# Reading the interface of a minibinder against a PadR family regulator

Our target was a PadR family transcriptional regulator from Saprospirales, possibly one domain of the full protein.

Target sequence: MDPKLYKGSIEPILLKLLSEHGEMYGYQITKLIKESTQGEIEIKEGSLYPLLHKLEANDTIESSIKMVKNRGRKYYRLTEKGHQETSALLEDFTRYMMTMNNFFKVKPSQVTG

Starting binder, a 68-residue minibinder: GGEEEEEEAEALAGYSPADRKTIRMYITILILLAIDYHEAKSPRAKRRLARQAQIPSQAFLAFLRARQ

Structure prediction before any mutation:
């Protein structure tokens, strides 16, 4: 997929992942997204770090250093504010999907007789 | 800042700003479902998620068709 089409989606994806996984580090996030999408979505860490910095500055996420195999690794998690904002965002996506389903009247029983 | 919007506008030339926002929401929803599908541990959960992805996929195609 052309990166120009999904760059605007990276923030909601990141927030959902942190909400479900608790704490994650940068490579863990990029690896999960790439594997989950069969390589179609590849986010370089250079694109991820500016977003993480922005979210941390806005108090949406916070970070901590944990020692793993004698190396410090920066882990990220949602703050309480971030959890509330993420829940509201995901509810908006769900509501939008339900609205579009009603508008287009997509029904499972219409696939076969 | 702003570079993502310029790149999106370039890739989606011919769509209004409101329509580009709608397209971004569909792409986001479908990627989130793909991630949930990948992480699901049971065949039943995977089948449910695949069915759930059909709905926004069909709605997205209908949305795009309406702009033809």
């Amino acid at each position: 997929m052309d990166p120009k089409l999904y760059k605007g989606s990276i923030e909601p994806i990141l927030l959902k992942l942190l909400s479900e996984h608790g704490e994650m580090y940068g490579y863990q996030i990029t690896k999960l997204i790439k594997e989950s999408t069969q390589g179609e979505i590849e986010i370089k860490e250079g694109s991820l770090y500016p977003l993480l910095h922005k979210l941390e500055a806005n108090d949406t996420i916070e970070s901590s250093i944990k020692m793993v195999k004698n190396r410090g690794r920066k882990y990220y998690r949602l703050t309480e504010k971030g959890h509330q904002e993420t829940s509201a965002l995901l509810e908006d996506f769900t509501r939008y999907m339900m609205t579009m389903n009603n508008f287009f009247k997509v029904k499972p029983s219409q696939v076969t007789g | 800042g702003g570079e993502e919007e310029e790149e999106e506008a370039e890739a989606l030339a011919g769509y209004s700003p409101a329509d580009r926002k709608t397209i971004r929401m569909y792409i986001t929803i479908l990627i989130l479902l793909a991630i949930d599908y990948h992480e699901a541990k049971s065949p039943r959960a995977k089948r449910r998620l695949a069915r759930q992805a059909q709905i926004p996929s069909q709605a997205f195609l209908a949305f795009l068709r309406a702009r033809q």

Everything I say about structure and binding comes from computational prediction; nothing here was measured.

## The first helix and the end of the third

The first mutant carried two mutations: glutamate in place of Ala11, and methionine in place of Phe63. Ala11, on the binder's first helix, rested against the target's Lys4 and Leu5. Phe63, near the end of the third helix, lay against the target's Phe104. Consider that pair, which was predicted to leave binding about where it was, so the starting design stayed the best so far. Glu11 kept Leu5 but came near the target's Asp2, a like charge. Met63 held on to Phe104. Nearby, the binder's Glu7 switched its salt bridge from the target's Lys7 to Lys4, while Glu10 lost its own bridge to Lys4. Perhaps these gains and losses roughly cancelled.

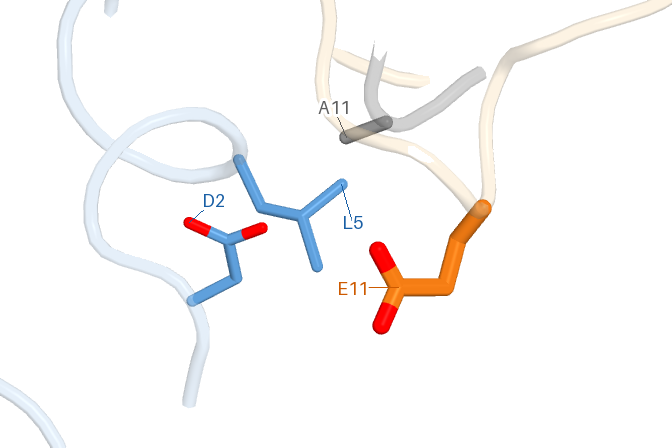
Close-up of glutamate in place of Ala11, with the old binder laid onto the new pose: old side chain gray, new one orange, the target's Asp2 and Leu5 blue. Throughout, dashed lines are the polar contacts of just the one model drawn; the description keeps to bonds found in a majority of the models.

## The second helix, beside Gly8 and His21

The next mutant had lysine in place of Arg24 and tyrosine in place of Glu39, both on the binder's second helix. Arg24 lay over the target's Gly8. Glu39 hydrogen-bonded to the target's His21 and touched its Leu32, though it also sat near Glu20, a like charge. Lysine at 24 with tyrosine at 39: a worse binder, by prediction, and it was not carried forward. Lys24 made only a faint contact with the target's Ser9, and Tyr39 moved to Ser36, giving up His21. Losing that polar partner may have hurt, but the two mutations came together and we can't divide the blame.

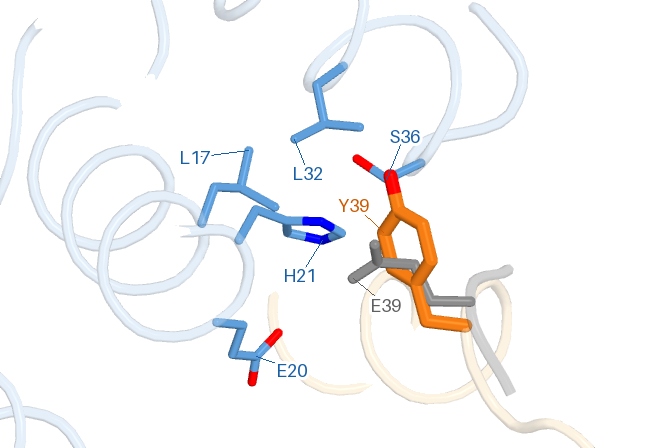
Close-up of tyrosine in place of Glu39, with the target's Leu17, Glu20, His21, Leu32 and Ser36.

## The third helix, along Met97 to Phe104

Now the third helix: asparagine in place of Pro56, and threonine in place of Ala59. Pro56 touched the target's Met97. Ala59 was only marginally in reach of Asn101 and Phe104. Per the model, binding after this pair moved upward relative to the best design so far, and the mutant took over that title. Asn56 stayed on Met97. Thr59 now lay against Met100 and hydrogen-bonded to Asn101, while the binder's Phe63 also reached Met100. The likely reason is that a small polar side chain at 59 suited Asn101 better than alanine did, though the pair was never split.

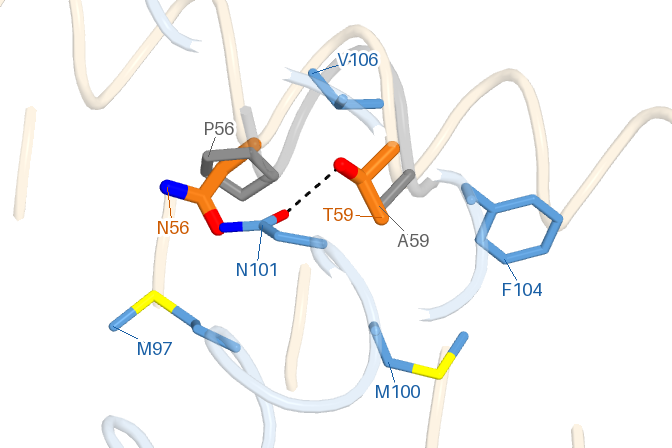
Close-up of threonine in place of Ala59 and asparagine in place of Pro56, with the target's Met97, Met100, Asn101, Phe104 and Val106.

On the same helix, the next mutant put glycine in place of Arg51, a residue that had only a loose brush with the target's Val111. Glycine here made predicted binding no different, to within what the ranking could tell, and the best design so far was kept. Gly51 had no lasting contact with the target. Elsewhere, Ile55 touched Asn101 and Thr59 touched Phe104. Arg51 probably had little to lose in the first place.

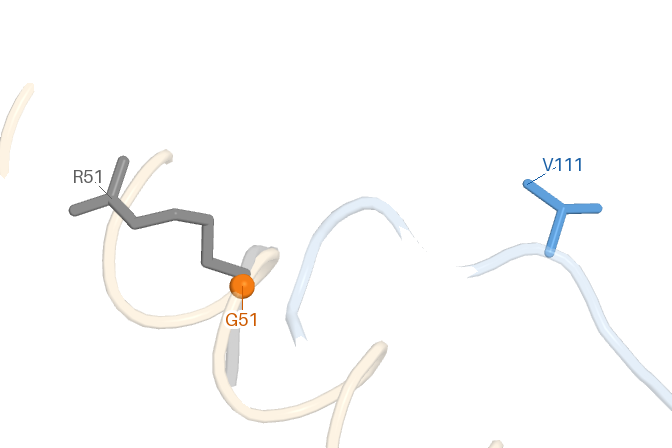
Close-up of glycine in place of Arg51, with the target's Val111.

Then we came back to 59, with leucine in place of Thr59, the residue that touched the target's Met100 and hydrogen-bonded to its Asn101. The consequence of leucine was preserved binding, as far as the model could say, and threonine stayed in the best design so far. Leu59 lay against Met100 and Phe104, but the hydrogen bond was gone. Ile55 let go of the target's Val106 and Pro108, and Ala62 let go of Phe104. Added greasy contact may have paid for the lost polar one.

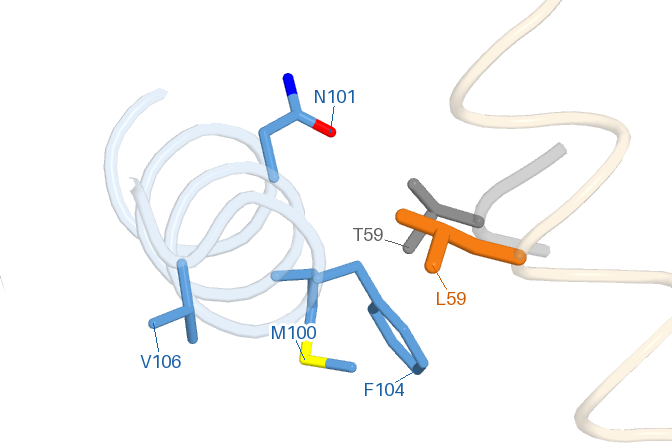
Close-up of leucine in place of Thr59, with the target's Met100, Asn101, Phe104 and Val106.

## The second helix, from Met97 across to Thr37

The following mutant returned to the second helix, with tyrosine in place of Ile29 and lysine in place of Ala34. Ile29 sat against the target's Phe93 and Met97. Ala34 was just at the edge of contact with Ser36 and Thr37. An annotation for the binder would read: this pair makes it bind the target better, in prediction. It became the best design so far. Tyr29 kept both Phe93 and Met97, and Lys34 now rested on Thr37. The binder's Tyr26 also touched Met97. A broad aromatic ring plausibly suited the greasy pair at 29, but lysine may have contributed as much.

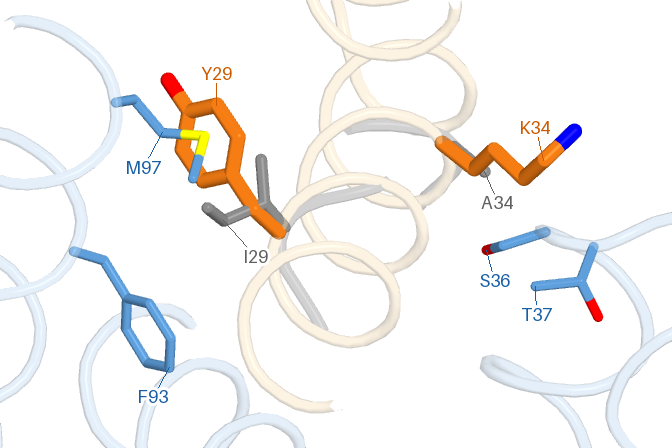
Close-up of tyrosine in place of Ile29 and lysine in place of Ala34, with the target's Ser36, Thr37, Phe93 and Met97.

## The first helix, facing Lys4 and Lys7

The next mutant spanned two helices: lysine in place of Glu8, and proline in place of Leu32. Glu8, on the first helix, was only marginally near the target's Lys4. Leu32, in the middle of the second, sat on the target's Ile13 and Lys16. Consider the two together, which were predicted to worsen binding by a large margin. The best design so far was unchanged. The model could not place this binder with any assurance, so there were no new contacts to interpret. Proline tends to disrupt the middle of a helix, which is the likelier culprit, though not an isolated one.

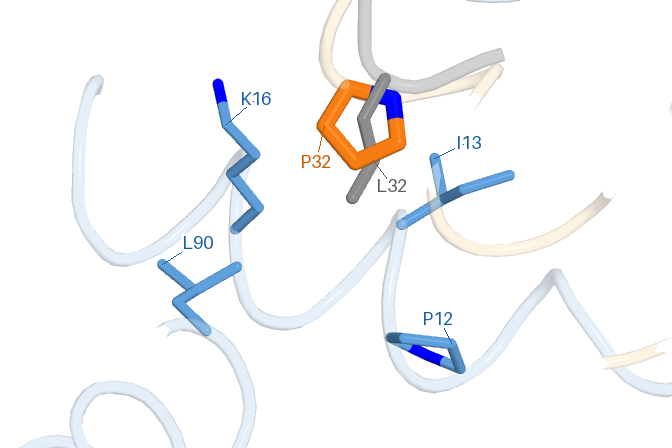
Close-up of proline in place of Leu32, with the variant laid onto the earlier design's pose and the target's Pro12, Ile13, Lys16 and Leu90 drawn.

Staying on the first helix, we had glutamine in place of Glu7 and serine in place of Glu8. Glu7 touched the target's Lys4 and formed a salt bridge with Lys7; Glu8 was the loosely placed neighbor we just met. Glutamine at 7 with serine at 8: a worse binder, according to the model, and it was set aside. Neither new residue held a steady contact. Glu10 lost its salt bridge to Lys4, and both Ala11 and Leu12 came away from the target's Leu5. Removing negative charge opposite two lysines is a reasonable explanation for the pair.

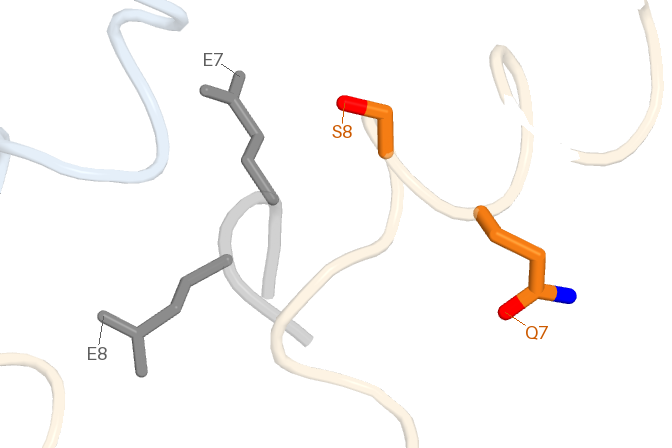
Close-up of glutamine in place of Glu7 and serine in place of Glu8, with the old binder laid onto the new pose and no target residue close enough to be drawn.

## The middle of the second helix

Next came a single mutation, phenylalanine in place of Ile27. Ile27 nestled against the target's Leu5 and Tyr6. Per the model, binding after this swap moved downward relative to the best design so far, which therefore kept its isoleucine. Phe27 held Leu5 and picked up the target's Met1, but lost Tyr6. On the first helix, Glu7 no longer touched Lys4, and Ala11 no longer touched Leu5. The larger ring may have been too big for this spot, at its neighbors' expense.

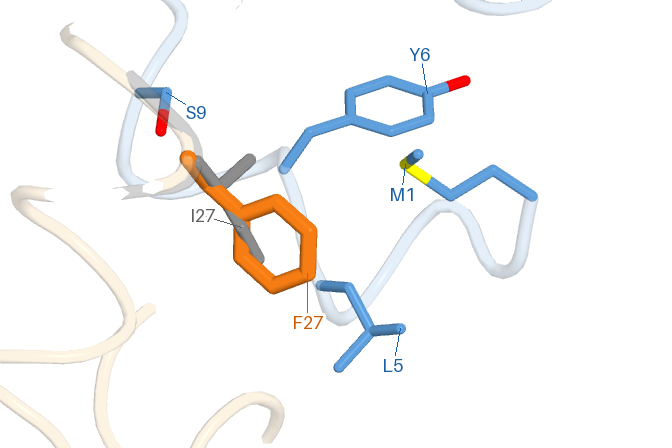
Close-up of phenylalanine in place of Ile27, with the target's Met1, Leu5, Tyr6 and Ser9.

Position 24 came up again, this time alone: methionine in place of Arg24, which lay over the target's Gly8. Methionine made predicted binding weaker, and arginine was retained. Curiously, Met24 still covered Gly8. What disappeared was on the first helix: the salt bridge from Glu10 to the target's Lys4, and Ala11's contact with Leu5. The contact at 24 itself does not explain the result.

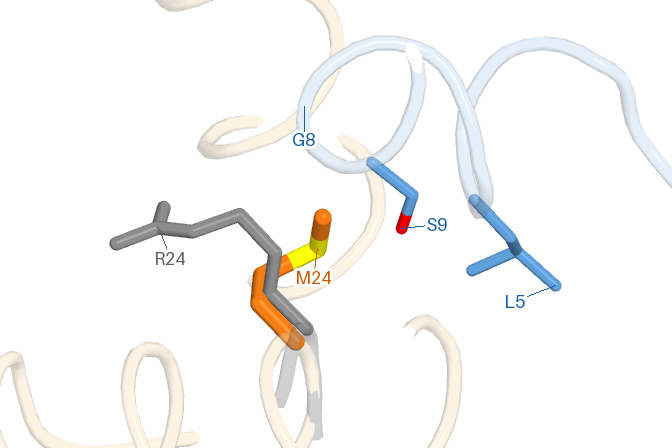
Close-up of methionine in place of Arg24, with the target's Leu5, Gly8 and Ser9.

The next mutant changed two acidic residues: methionine in place of Glu10, and arginine in place of Asp36. Glu10 made a salt bridge to the target's Lys4. Asp36 made one to the target's Lys16, although it also sat near Glu20, a like charge. The consequence of the pair was badly weakened binding, in the prediction, so neither mutation was kept. Met10 found no steady partner, and Arg36 ended up facing Lys16, positive against positive. Losing two salt bridges and adding a charge clash probably accounts for much of the drop.

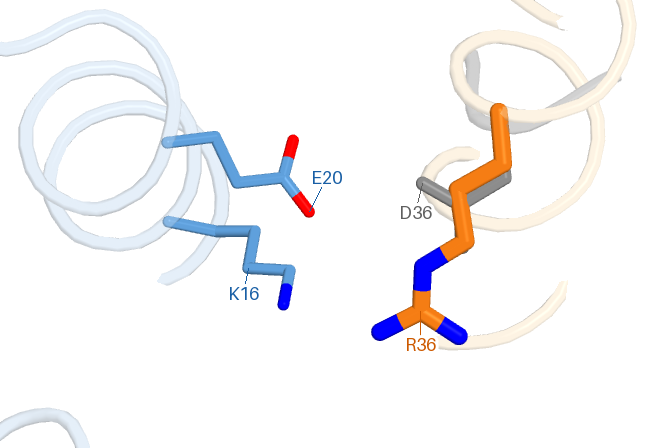
Close-up of arginine in place of Asp36, with the target's Lys16 and Glu20.

Another pair on the second helix followed: leucine in place of Arg24, and methionine in place of Ile35. Arg24 covered the target's Gly8, and Ile35 touched Ser36. An annotation for the binder would read: this pair makes it bind the target far worse, as modelled. The best design so far stood. Yet Leu24 touched Gly8 and Ser9, and Met35 reached Ile13, Leu17 and Ser36, more than before. Meanwhile Ala11 lost Lys4 and Leu5, and Ile27 lost Tyr6. Those losses fit the direction, but the contacts don't explain so large a fall.

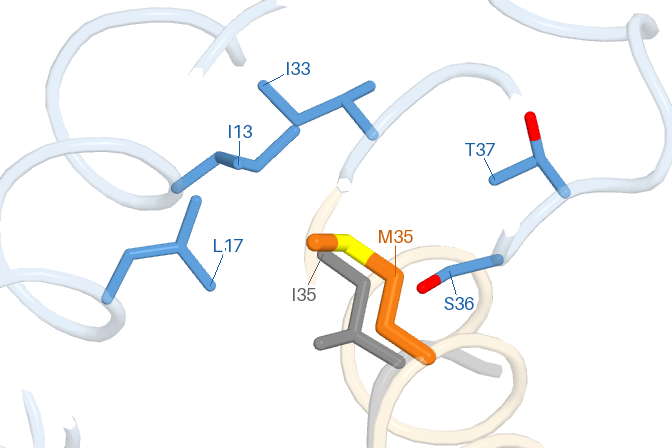
Close-up of methionine in place of Ile35, with the target's Ile13, Leu17, Ile33, Ser36 and Thr37.

At position 34, tyrosine now stood in place of Lys34, which rested on the target's Thr37. Consider this single mutation, which was predicted to worsen binding; lysine stayed. Tyr34 kept Thr37 and added Gln38, so its own contacts looked no poorer. But Glu7 came off Lys4, Ala11 off Leu5 and Arg24 off Gly8, all some way from the mutation. Why a change at 34 should be felt there, the contacts don't say.

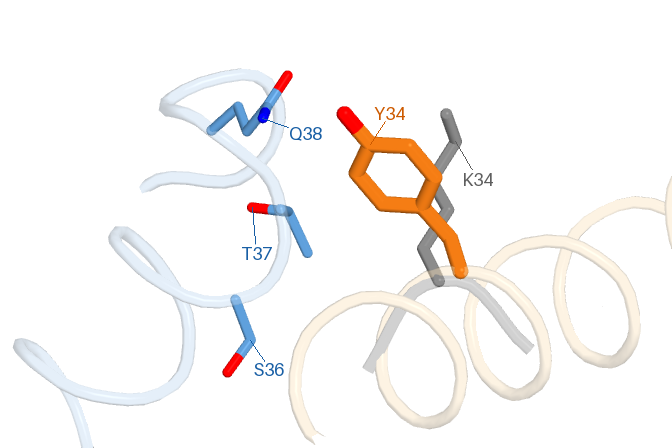
Close-up of tyrosine in place of Lys34, with the target's Ser36, Thr37 and Gln38.

Then a mutant with asparagine in place of Thr28 and arginine in place of Ile35. Thr28 hydrogen-bonded to the target's Ser9 and lay against Ser9, Pro12 and Phe93. Ile35 touched Ser36. Asparagine at 28 with arginine at 35: a far worse binder, by prediction, and it was dropped. The binder's placement was too uncertain to read any contacts from it. A large charged side chain replacing a greasy one at 35 may have contributed, but the change at 28 can't be excluded.

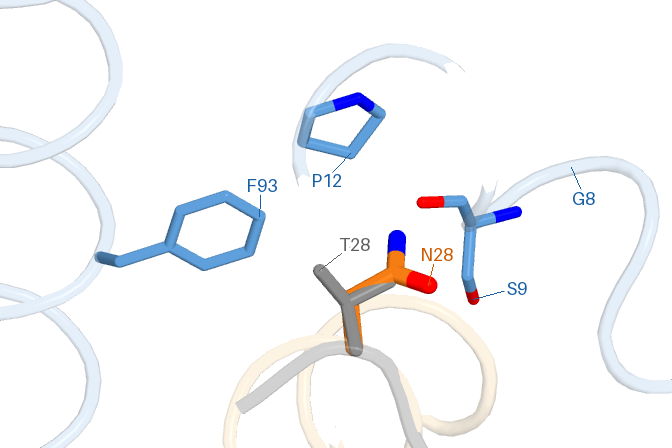
Close-up of asparagine in place of Thr28, with the variant laid onto the earlier design's pose and the target's Gly8, Ser9, Pro12 and Phe93 drawn.

One turn away, phenylalanine stood in place of Tyr26, which lay against the target's Met97 and Met100. The two side chains differ by a single hydroxyl. Per the model, binding after this mutation moved upward relative to the best design so far, and phenylalanine was carried forward. Phe26 kept both methionines. Ile55 gained Asn101, while Ile27 lost Tyr6. Beside two greasy methionines, a ring without a polar group is probably easier to bury.

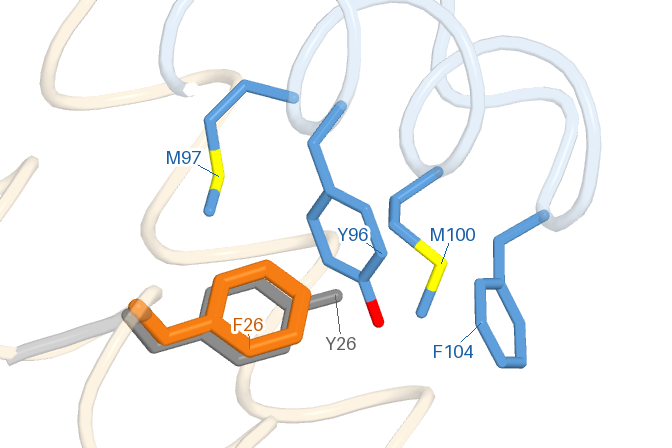
Close-up of phenylalanine in place of Tyr26, with the target's Tyr96, Met97, Met100 and Phe104.

Position 34 once more: leucine in place of Lys34. In the current design, that lysine touched the target's Thr37 and made a salt bridge to its Glu40. Leucine made predicted binding weaker, and lysine remained. Leu34 hovered near Ser36 and no longer met Thr37 or Glu40. The lost charge pairing is the natural suspect.

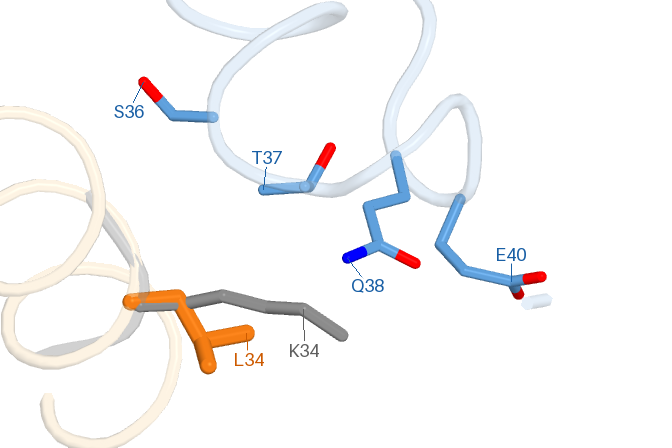
Close-up of leucine in place of Lys34, with the target's Ser36, Thr37, Gln38 and Glu40.

We also revisited 32, with phenylalanine in place of Leu32, which touched the target's Ile13 and Lys16. The consequence of phenylalanine was strengthened binding, in the model's estimate, and this mutant became the best design so far. Phe32 kept Ile13 and Lys16 and added Pro12, Leu90 and Phe93. Ile35 also gained the target's Leu17. A larger aromatic side chain seems to have covered more of this greasy surface than leucine could.

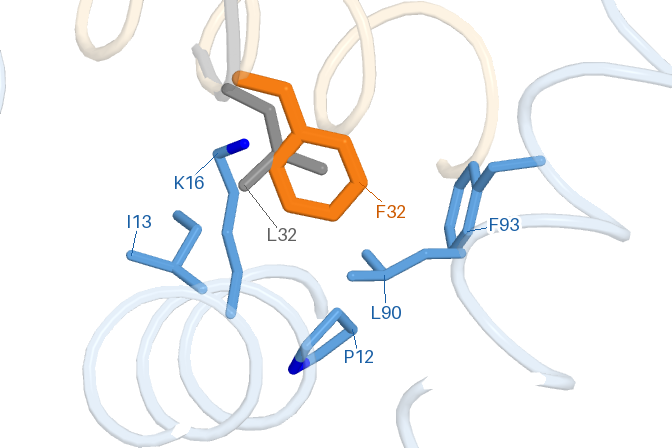
Close-up of phenylalanine in place of Leu32, with the target's Pro12, Ile13, Lys16, Leu90 and Phe93.

Next, methionine in place of Glu8 came together with glutamate in place of Tyr29. Glu8 was still only loosely near the target's Lys4, and Tyr29 sat on Phe93 and Met97. An annotation for the binder would read: this pair makes it bind the target far worse, as predicted. It went no further. Again the model settled on no reliable placement. A negative charge set against Phe93 and Met97 is the likelier problem, though the change at 8 came with it.

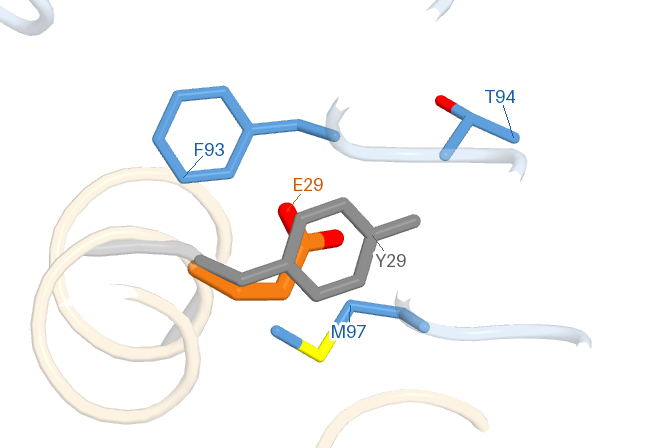
Close-up of glutamate in place of Tyr29, with the variant laid onto the earlier design's pose and the target's Phe93, Thr94 and Met97 drawn.

## The first helix again

Finally, aspartate in place of Glu4 and aspartate in place of Glu7. Glu4 touched the target's Lys7; Glu7 touched Lys4 and Lys7 and made a salt bridge to Lys7. Consider this pair, which was predicted to leave binding about the same, so the glutamates stayed. Asp4 added a salt bridge to Lys7, and Asp7 kept its own while touching only Lys4 otherwise. The charge survived the shortening, which is probably why little changed.

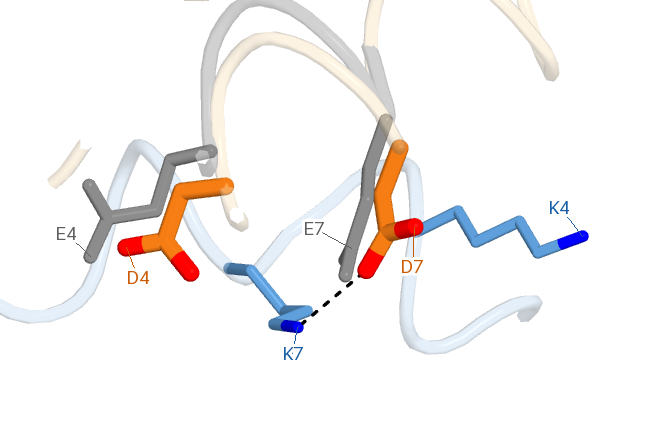
Close-up of aspartate in place of Glu7 and of Glu4, with the target's Lys4 and Lys7.

## The design we ended with

The best design overall was therefore the one that gained phenylalanine at 32. It also carried Phe26, Tyr29, Lys34, Asn56 and Thr59, and was predicted to bind far better than the start.

Final binder: GGEEEEEEAEALAGYSPADRKTIRMFITYLIFLKIDYHEAKSPRAKRRLARQAQINSQTFLAFLRARQ

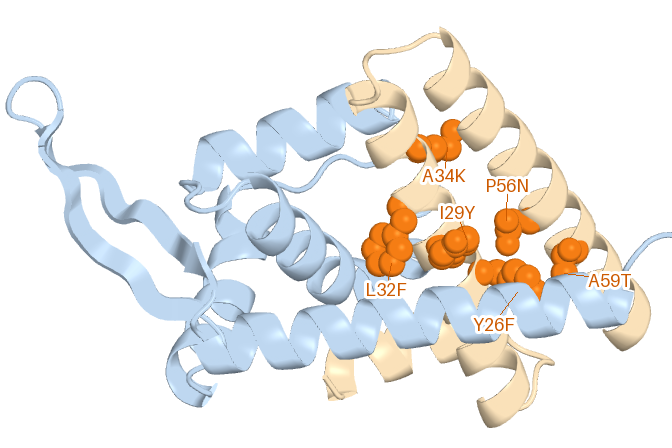
The whole final complex, target pale blue and binder pale orange, with the side chains that differ from the start shown as orange spheres.

## What this target wants from a binder

The predictions favor a second helix that is greasy and aromatic where it meets the target's Pro12, Ile13, Leu90, Phe93, Met97 and Met100. Phenylalanine at 26 and at 32 each earned its place alone. Tyrosine at 29 arrived with lysine at 34, so its share is less certain. Bigger is not always better, though: at 27, isoleucine was favored over phenylalanine. Proline at 32 and glutamate at 29 both belonged to pairs that fared very badly, and are best avoided.

Around that core, charge matters. Near the target's Lys4 and Lys7, the predictions favor acidic residues at 4, 7 and 10; at 4 and 7, aspartate served about as well as glutamate. Asp36 faces Lys16, and arginine there was part of a very poor pair. At 34, lysine was favored over both tyrosine and leucine. At 24, arginine was favored over methionine, for reasons the contacts leave open. Thr28, Ile35 and Glu39 are safer left alone, although their replacements were tested only in pairs.

On the third helix, Asn56 and Thr59 helped as a pair near Met97, Met100 and Asn101. Leucine did about as well at 59, so that site accepts either a polar or a greasy contact. Position 51 looks free to change.